User: The target is a bacterial nucleotide-binding protein containing a PIN domain.

Its sequence is: MPVPASSPPTSMPAGGSGTRLASFPRPVSDAVVIDTNLVFSALVSRRARLRELLLTEPGLRLLCPRFLFVELFKHKERIVRATELPEEELLEFLNALLTRVEFVDEAAIPMGTWVEARRLCRETDENDIAFIALALHLKCRLWSGDEELKRGLLDKGFNAFYEA

The starting minibinder is: DEEEEEEIEKSLAEFREKALEIKERLGDDEDKMTESLRELIVEVLEQTENEELKERLGILVYDIFGPPAFVLYWRIRLRIERLRRRRRRRR

Here is the predicted structure of the unmutated complex.
């Protein structure tokens, strides 16, 4: 993502030696919150593309609330039954993913942000609220594999999506 | 309730103390550390049916030892739950 030229001084005179022309590219560290649906899709799918994107996208920080652990434990047998990966590959990916993801303690999120996240979410929102609240709190995009959730969020005015 | 939360916190604190001792004493020997951690996890999981404790224990294992231990914990949870289902079917 290039830095837009928010022009401070008129620092572009021809032949000038403007000290305000910092033309060095700045690294753009883009942080995204990934949701439960995206993680589960990566764990069960035969196709490797999503797993490769999650593990290897350079410059992208992956964030989750700690609530993801609750969902993983709740559904562990379902994941094992549904996965098209050999067990060893599933566990290697899970290890790599958990190393790649930065887990944020959502207990620090202000109550008002939780209230807004609840308003944005649909009727099944208790499982989604923590991910939305984290995205709102950190002003990050949401990377979700749940098209119905994304449609509902758009209808309520949330549009900060990351699309790979 | 407050009494259940106190029991959970006590169990987590005891686990944390023992787990950190394992990490300090055996951290240079991954095989022995892993086996001692496995024994500790099994001991705790066999003594409880409390789902909230088991969830928080998994998070604590991740916090202390990182992702490979979380995967170990996942495997142990599956094994114990399968054995408990087999015992219930055999009455």
């Amino acid at each position: 993502m290039p830095v837009p030229a928010s022009s401070p001084p008129t620092s572009m005179p021809a032949g000038g030696s403007g000290t305000r022309l910092a033309s060095f590219p700045r690294p753009v560290s883009d942080a995204v919150v990934i949701d439960t649906n995206l993680v589960f899709s990566a764990l069960v799918s035969r196709r490797a593309r999503l797993r490769e994107l999650l593990l290897t996208e350079p410059g992208l920080r992956l964030l989750c609330p700690r609530f993801l652990f609750v969902e993983l434990f709740k559904h562990k047998e379902r994941i094992v039954r549904a996965t098209e990966l050999p067990e060893e590959e599933l566990l290697e990916f899970l290890n790599a993913l958990l190393t790649r993801v930065e887990f944020v303690d959502e207990a620090a999120i202000p109550m008002g942000t939780w209230v807004e996240a609840r308003r944005l979410c649909r009727e099944t929102d208790e499982n989604d609220i923590a991910f939305i609240a984290l995205a709102l709190h950190l002003k990050c995009r949401l990377w979700s594999g749940d098209e119905e959730l994304k449609r509902g969020l758009l209808d309520k005015g949330f549009n900060a999506f990351y699309e790979a | 309730d407050e009494e259940e939360e106190e029991e959970i916190e006590k169990s987590l604190a005891e686990f944390r103390e023992k787990a950190l001792e394992i990490k300090e004493r055996l951290g240079d020997d991954e095989d022995k550390m892993t086996e001692s951690l496995r024994e500790l996890i099994v001991e705790v999981l066999e003594q409880t049916e409390n789902e909230e404790l088991k969830e928080r224990l998994g998070i604590l294992v991740y916090d202390i030892f990182g992702p490979p231990a979380f995967v170990l914990y996942w495997r142990i949870r599956l094994r114990i739950e399968r054995l408990r289902r087999r015992r219930r079917r055999r009455r």

What site does the binder cover?

Advisor: A mostly helical surface, where target F69, L72, F73, L91, L94, L98 and the strand residue F103 form a hydrophobic patch, bordered by charged R66, K76, E77 and E88. The binder covers it with I59 and Y62 from helix 3 and a face of helix 4 that includes P67, F70, V71 and W74. All structures and binding effects here are model predictions, not experimental findings. Each variant is compared with the template, the best design so far.

User: Does the S36→K variant lose affinity for the target?

Advisor: No, predicted affinity is preserved. Position 36 is in binder helix 2, where neither serine nor lysine keeps a contact with the target. The starting design remains the template.

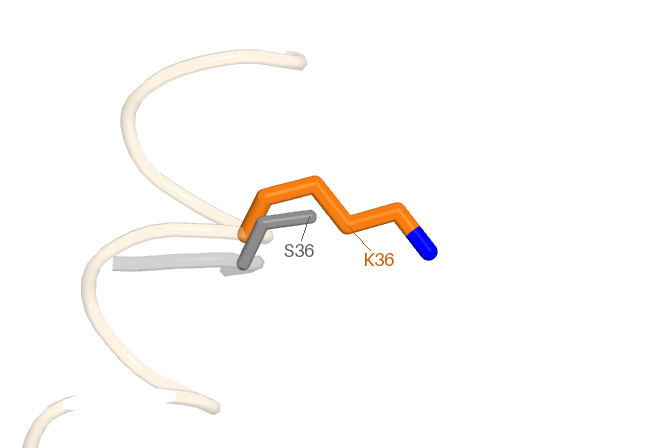
S36→K, with the old side chain gray and the new one orange; target residues, blue in close-ups, are too distant to appear here. These views use one predicted model apiece and draw its polar contacts as dashes; some don't hold up in repeat predictions, and the text doesn't count them.

User: Is binding lost with D63→Q/R85→D?

Advisor: Yes, predicted binding declines sharply. Binder D63 in helix 3 forms a salt bridge with target R66, and R85 in helix 4 forms one with target E77. The variant cannot be placed reliably, so its contacts are unknown. Removing one charge and reversing the other plausibly spoils both pairings, but their effects cannot be separated. Neither mutation is kept.

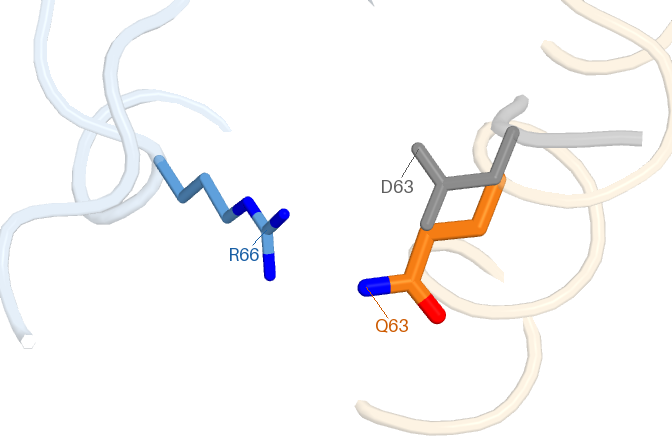
D63→Q beside target R66.

User: What happens to binding if we go with Y73→H?

Advisor: Nothing really; the prediction is roughly unchanged. Histidine in helix 4 rests against target F73, as tyrosine does. Elsewhere, binder E55 reaches target F73, L78 shifts from target E77 to V80, and binder R82 pairs with target E87, without net benefit. Tyrosine stays.

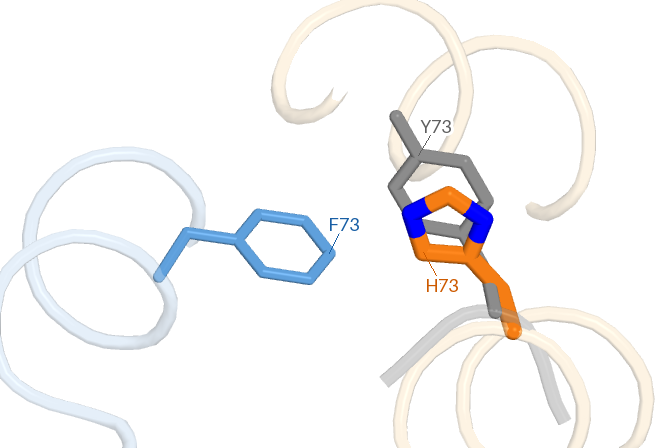
Y73→H beside target F73.

User: Does the W74→F/I76→L variant lose affinity?

Advisor: No, it is predicted to gain a great deal, and it becomes the template. In helix 4, W74 touches target L72, K76 and L94. Phenylalanine keeps the last two and trades L72 for target F73 and L91, while binder L78 gains target V80. The smaller ring may fit this hydrophobic surface better. Binder position 76 has no lasting target contact either way, but without separate variants neither mutation can take sole credit.

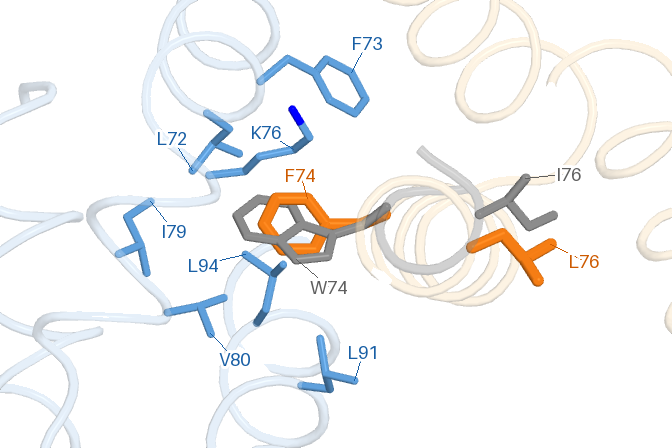
W74→F/I76→L with target L72, F73, K76, V80, L91 and L94.

User: Is binding lost with E55→M?

Advisor: No, the prediction shows a gain. In the template, this helix 3 glutamate lies against target V70 and F73, and methionine keeps the same partners. Both are nonpolar, so a flexible hydrophobic side chain probably suits them better than a carboxylate, which prefers water. M55 joins the template.

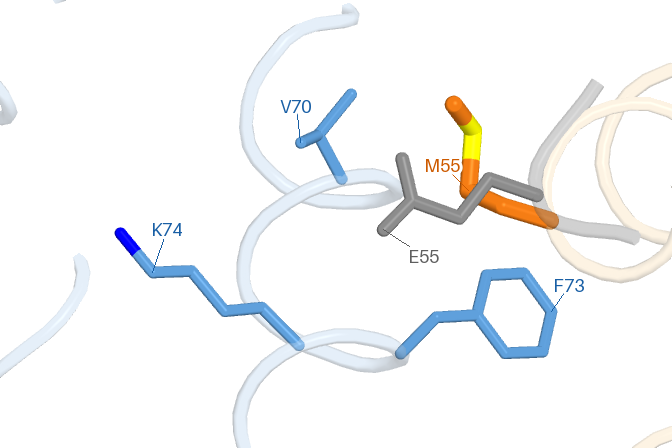
E55→M with target V70, F73 and K74.

User: What happens to binding with G58→V/Y62→L?

Advisor: It is predicted to get much weaker. In helix 3, valine turns glycine's glancing contact with target F73 into a fuller one, while leucine keeps tyrosine's contact with target F69 but loses F103. Binder I59, F74 and R75 also lose target F69, F73 and E88, respectively. Added bulk at 58, the missing ring at 62, or both may shift how the helices sit. The template stands.

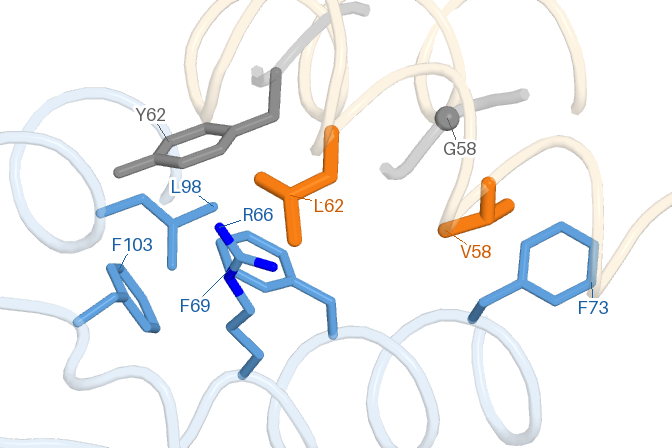
G58→V/Y62→L with target R66, F69, F73, L98 and F103.

User: Does the D31→E variant lose affinity?

Advisor: No, computed affinity is preserved. Neither acidic side chain engages the target steadily from this spot in helix 2, and the template keeps D31.

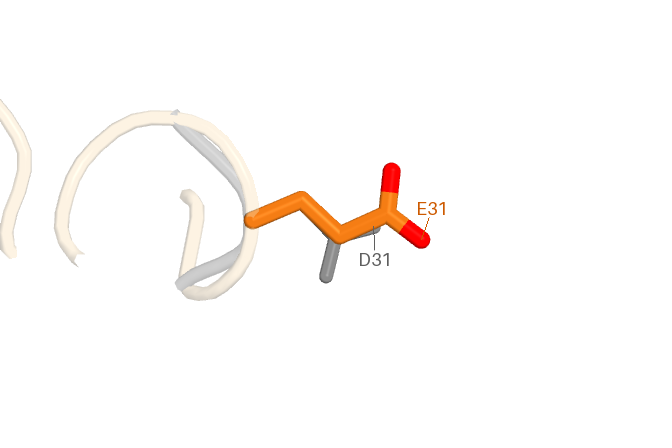
D31→E, with no target residue near enough to draw.

User: Is binding lost with R77→L?

Advisor: No, modelled binding improves. Arginine in helix 4 lies against target K76, putting two positive charges close together. Leucine still touches that lysine and also reaches target F73. Binder E51 gains a salt bridge to target K76, while R85 loses its bridge to target E77. Less repulsion and more nonpolar contact probably explain the gain, and L77 is carried forward.

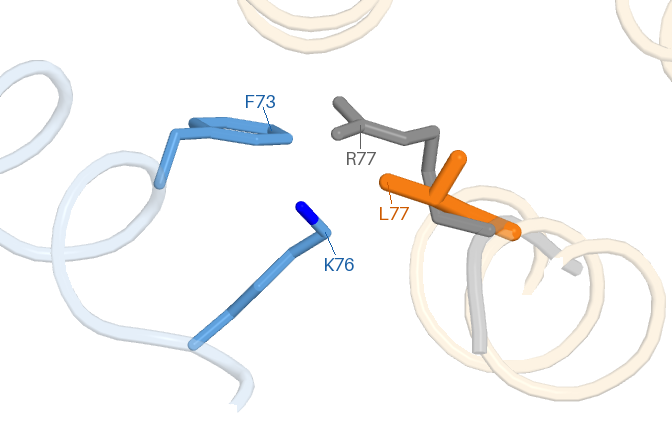
R77→L with target F73 and K76.

User: What happens if we go with P68→L/V71→F?

Advisor: Predicted binding gets far weaker. Early in helix 4, P68 grazes target N95, and V71 nestles against target L91, L94 and N95. The variant has no dependable bound structure to inspect. Phenylalanine may be too large for valine's space, or losing proline may alter the start of the helix. Both mutations are dropped.

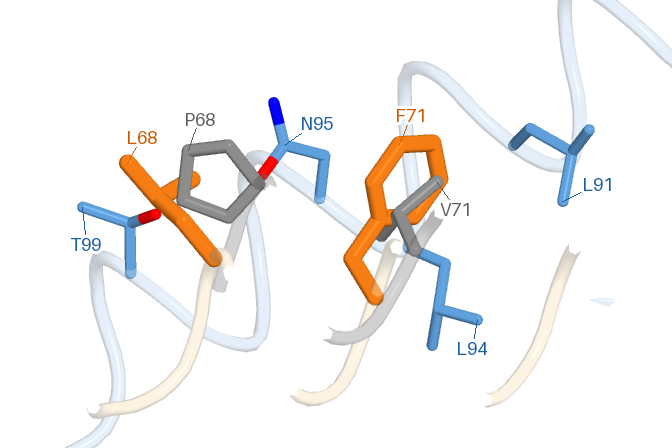
P68→L/V71→F with target L91, L94, N95 and T99.

User: Does the D63→T/R82→F variant lose affinity?

Advisor: No, affinity is expected to hold. Threonine replaces the salt bridge to target R66 with a hydrogen bond. In helix 4, phenylalanine gives up R82's bridge to target E87 and finds no steady partner. Binder R75 picks up that glutamate, and E51 and K54 reach target F73, while binder F70 and Y73 lose that ring and F74 loses target L91. These exchanges may cancel out. The template is unchanged.

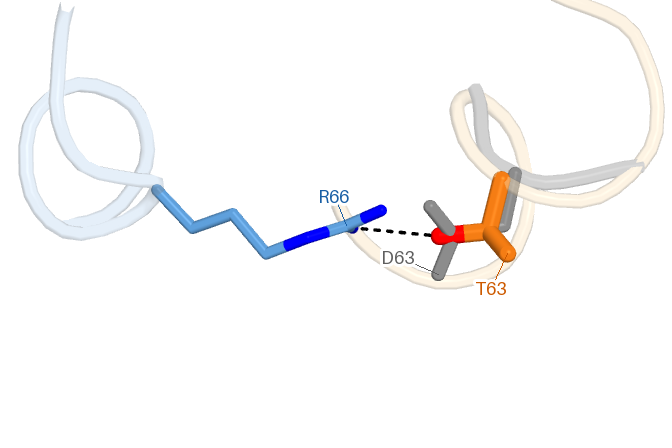
D63→T beside target R66.

User: Is binding lost with I59→W?

Advisor: Yes, predicted binding declines. Isoleucine in helix 3 touches target F69, whereas tryptophan spreads across target M12, L21, R66, F69 and F103. Binder R85 regains target E77, but D63 loses its salt bridge to target R66 and binder F70 loses target L72. The large ring seems to win its contacts by disturbing more useful ones, so I59 stays.

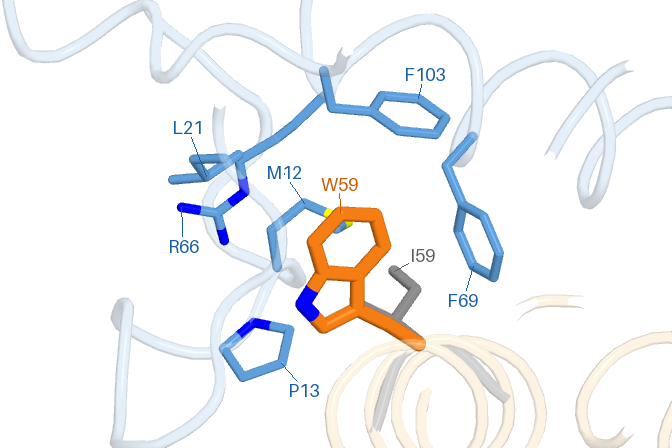
I59→W, with the old binder laid onto the new pose, among target M12, P13, L21, R66, F69 and F103.

User: What happens to binding with Y73→F/R75→K?

Advisor: Very little, according to the prediction. The binder's new phenylalanine still meets target F73, suggesting that tyrosine's hydroxyl is dispensable. Lysine, also in helix 4, retains arginine's contact with target L91 but not its salt bridge to E88, and binder F74 loses target L91. Neither mutation is adopted.

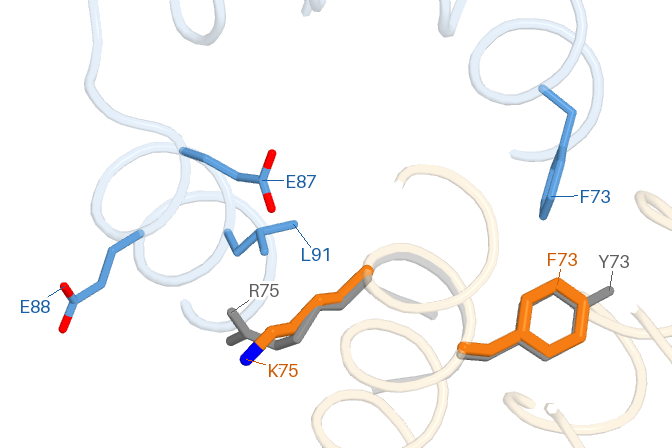
Y73→F/R75→K with target F73, E87, E88 and L91.

User: Does the V71→I/R75→K variant lose affinity?

Advisor: No, modelled affinity is preserved. Isoleucine touches target L91, L94 and N95 just as valine does, so there appears to be room for one more carbon. Lysine again keeps target L91 and drops the bridge to E88, which therefore looks optional. The template stays as it is.

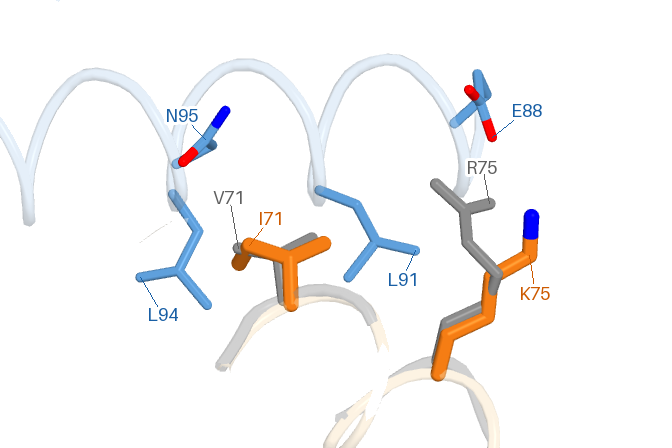
V71→I/R75→K with target E88, L91, L94 and N95.

User: Is binding lost with R82→L?

Advisor: No, it's predicted to be preserved. Leucine has no lasting target contact, so the salt bridge to target E87 disappears, and binder F74 slips away from target L91. Salt bridges at an interface's edge often add little because water competes for the charges, which may apply here. R82 remains.

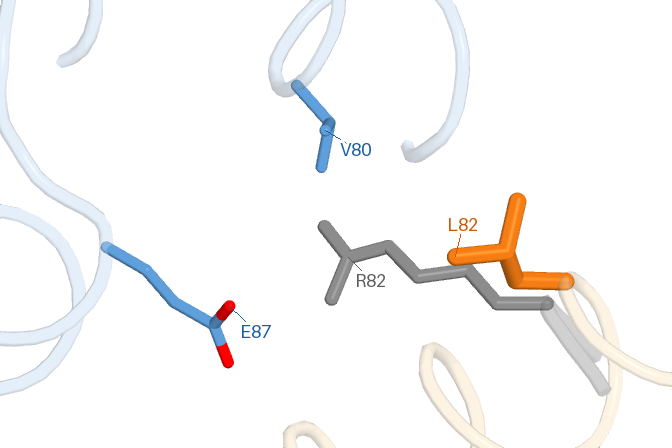
R82→L with target V80 and E87.

User: What happens if we go with R87→A?

Advisor: Computed binding is roughly unchanged. This binder position lies near the end of helix 4, where neither side chain holds on to the target. The mutation is not carried forward.

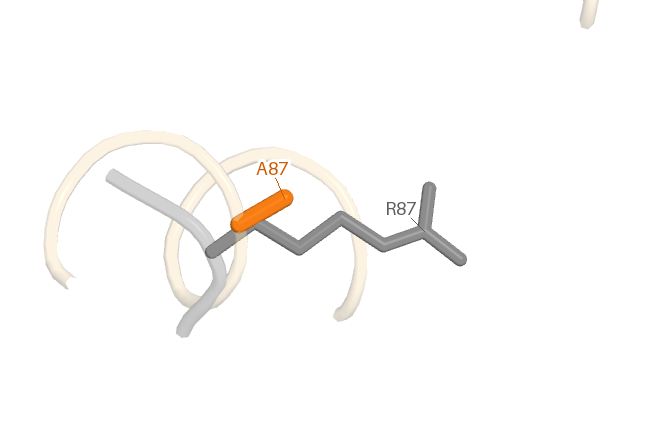
R87→A, with no target residue close enough to show.

User: Does the D63→W/F70→N variant lose affinity?

Advisor: Yes, the predicted loss is large. Binder F70 in helix 4 sits amid target F69, L72, F73 and L98, while D63 pairs with target R66. No trustworthy arrangement emerges for the variant. Polar asparagine would likely cover the hydrophobic center poorly, and tryptophan replaces a charge with bulk, so either could contribute. The template keeps both original residues.

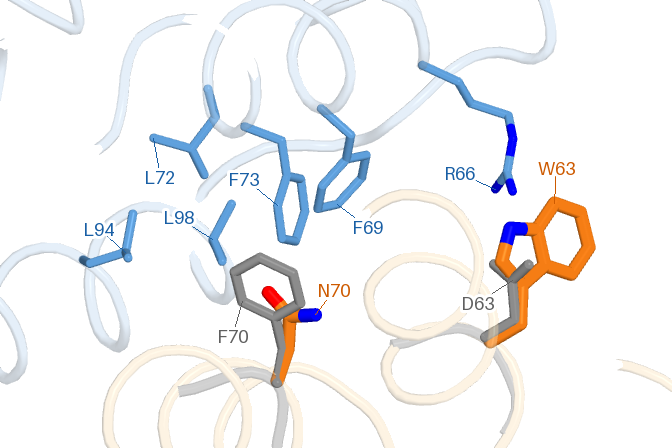
D63→W/F70→N, with the variant laid onto the earlier design's pose, among target R66, F69, L72, F73, L94 and L98.

User: Is binding lost with P67→L/L78→R?

Advisor: Yes, predicted binding falls steeply. In helix 4, P67 lies against target L98 and T99, and L78 against target V80. The variant's placement is too uncertain to give new contacts. Replacing proline may disturb the turn into the helix, while arginine would put a charge beside a nonpolar partner. Neither is kept.

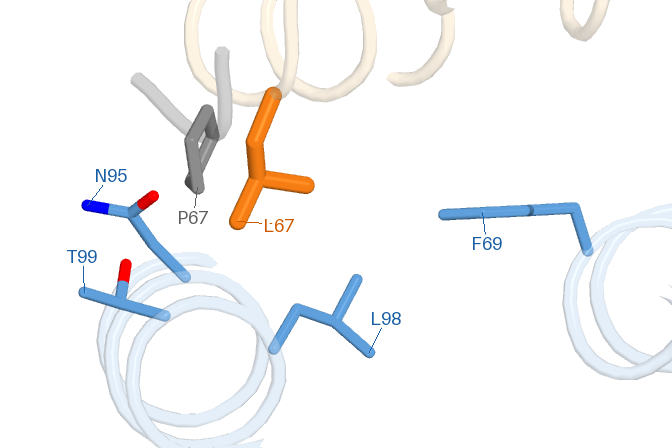
P67→L with target F69, N95, L98 and T99.

User: Which design comes out best overall?

Advisor: The one carrying E55→M/W74→F/I76→L/R77→L, which is predicted to bind far better than the start and has a confidently modelled interface.

Its sequence is: DEEEEEEIEKSLAEFREKALEIKERLGDDEDKMTESLRELIVEVLEQTENEELKMRLGILVYDIFGPPAFVLYFRLLLRIERLRRRRRRRR

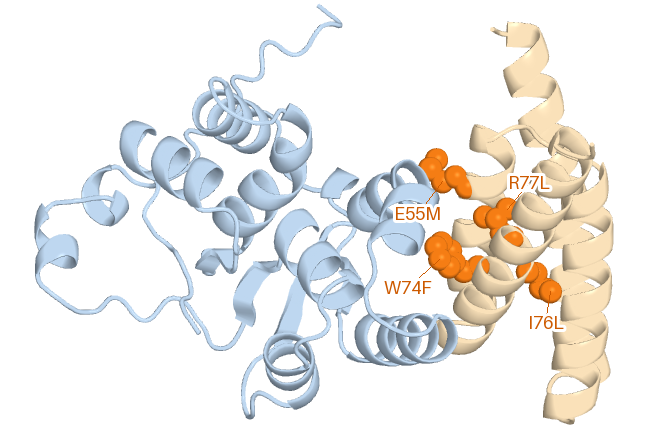
The final complex, with the target pale blue, the binder pale orange and side chains that differ from the start as orange spheres.

User: So what does this target want from a binder?

Advisor: The predictions favor a closely fitted hydrophobic face. On binder helix 3, that means methionine at 55 against target V70 and F73, isoleucine at 59 against target F69, and probably an aromatic ring at 62 reaching target F103. On helix 4, the favored design has proline at 67, phenylalanines at 70 and 74 over the central patch, and leucines at 77 and 78. Position 71 accepts valine or isoleucine, and 73 accepts several kinds of ring.

At the rim, aspartate or threonine at binder 63 can partner target R66, and binder E51 and E81 complement target K76. Individual salt bridges to target E77, E87 and E88 look expendable.

The predictions argue against glutamate at binder 55, a positive charge at 77 and tryptophan at 59. With less certainty, because those mutations come in pairs, they also discourage large increases in size at 58, 63 or 71, polar residues at 70 or 78, and replacing the prolines that begin helix 4.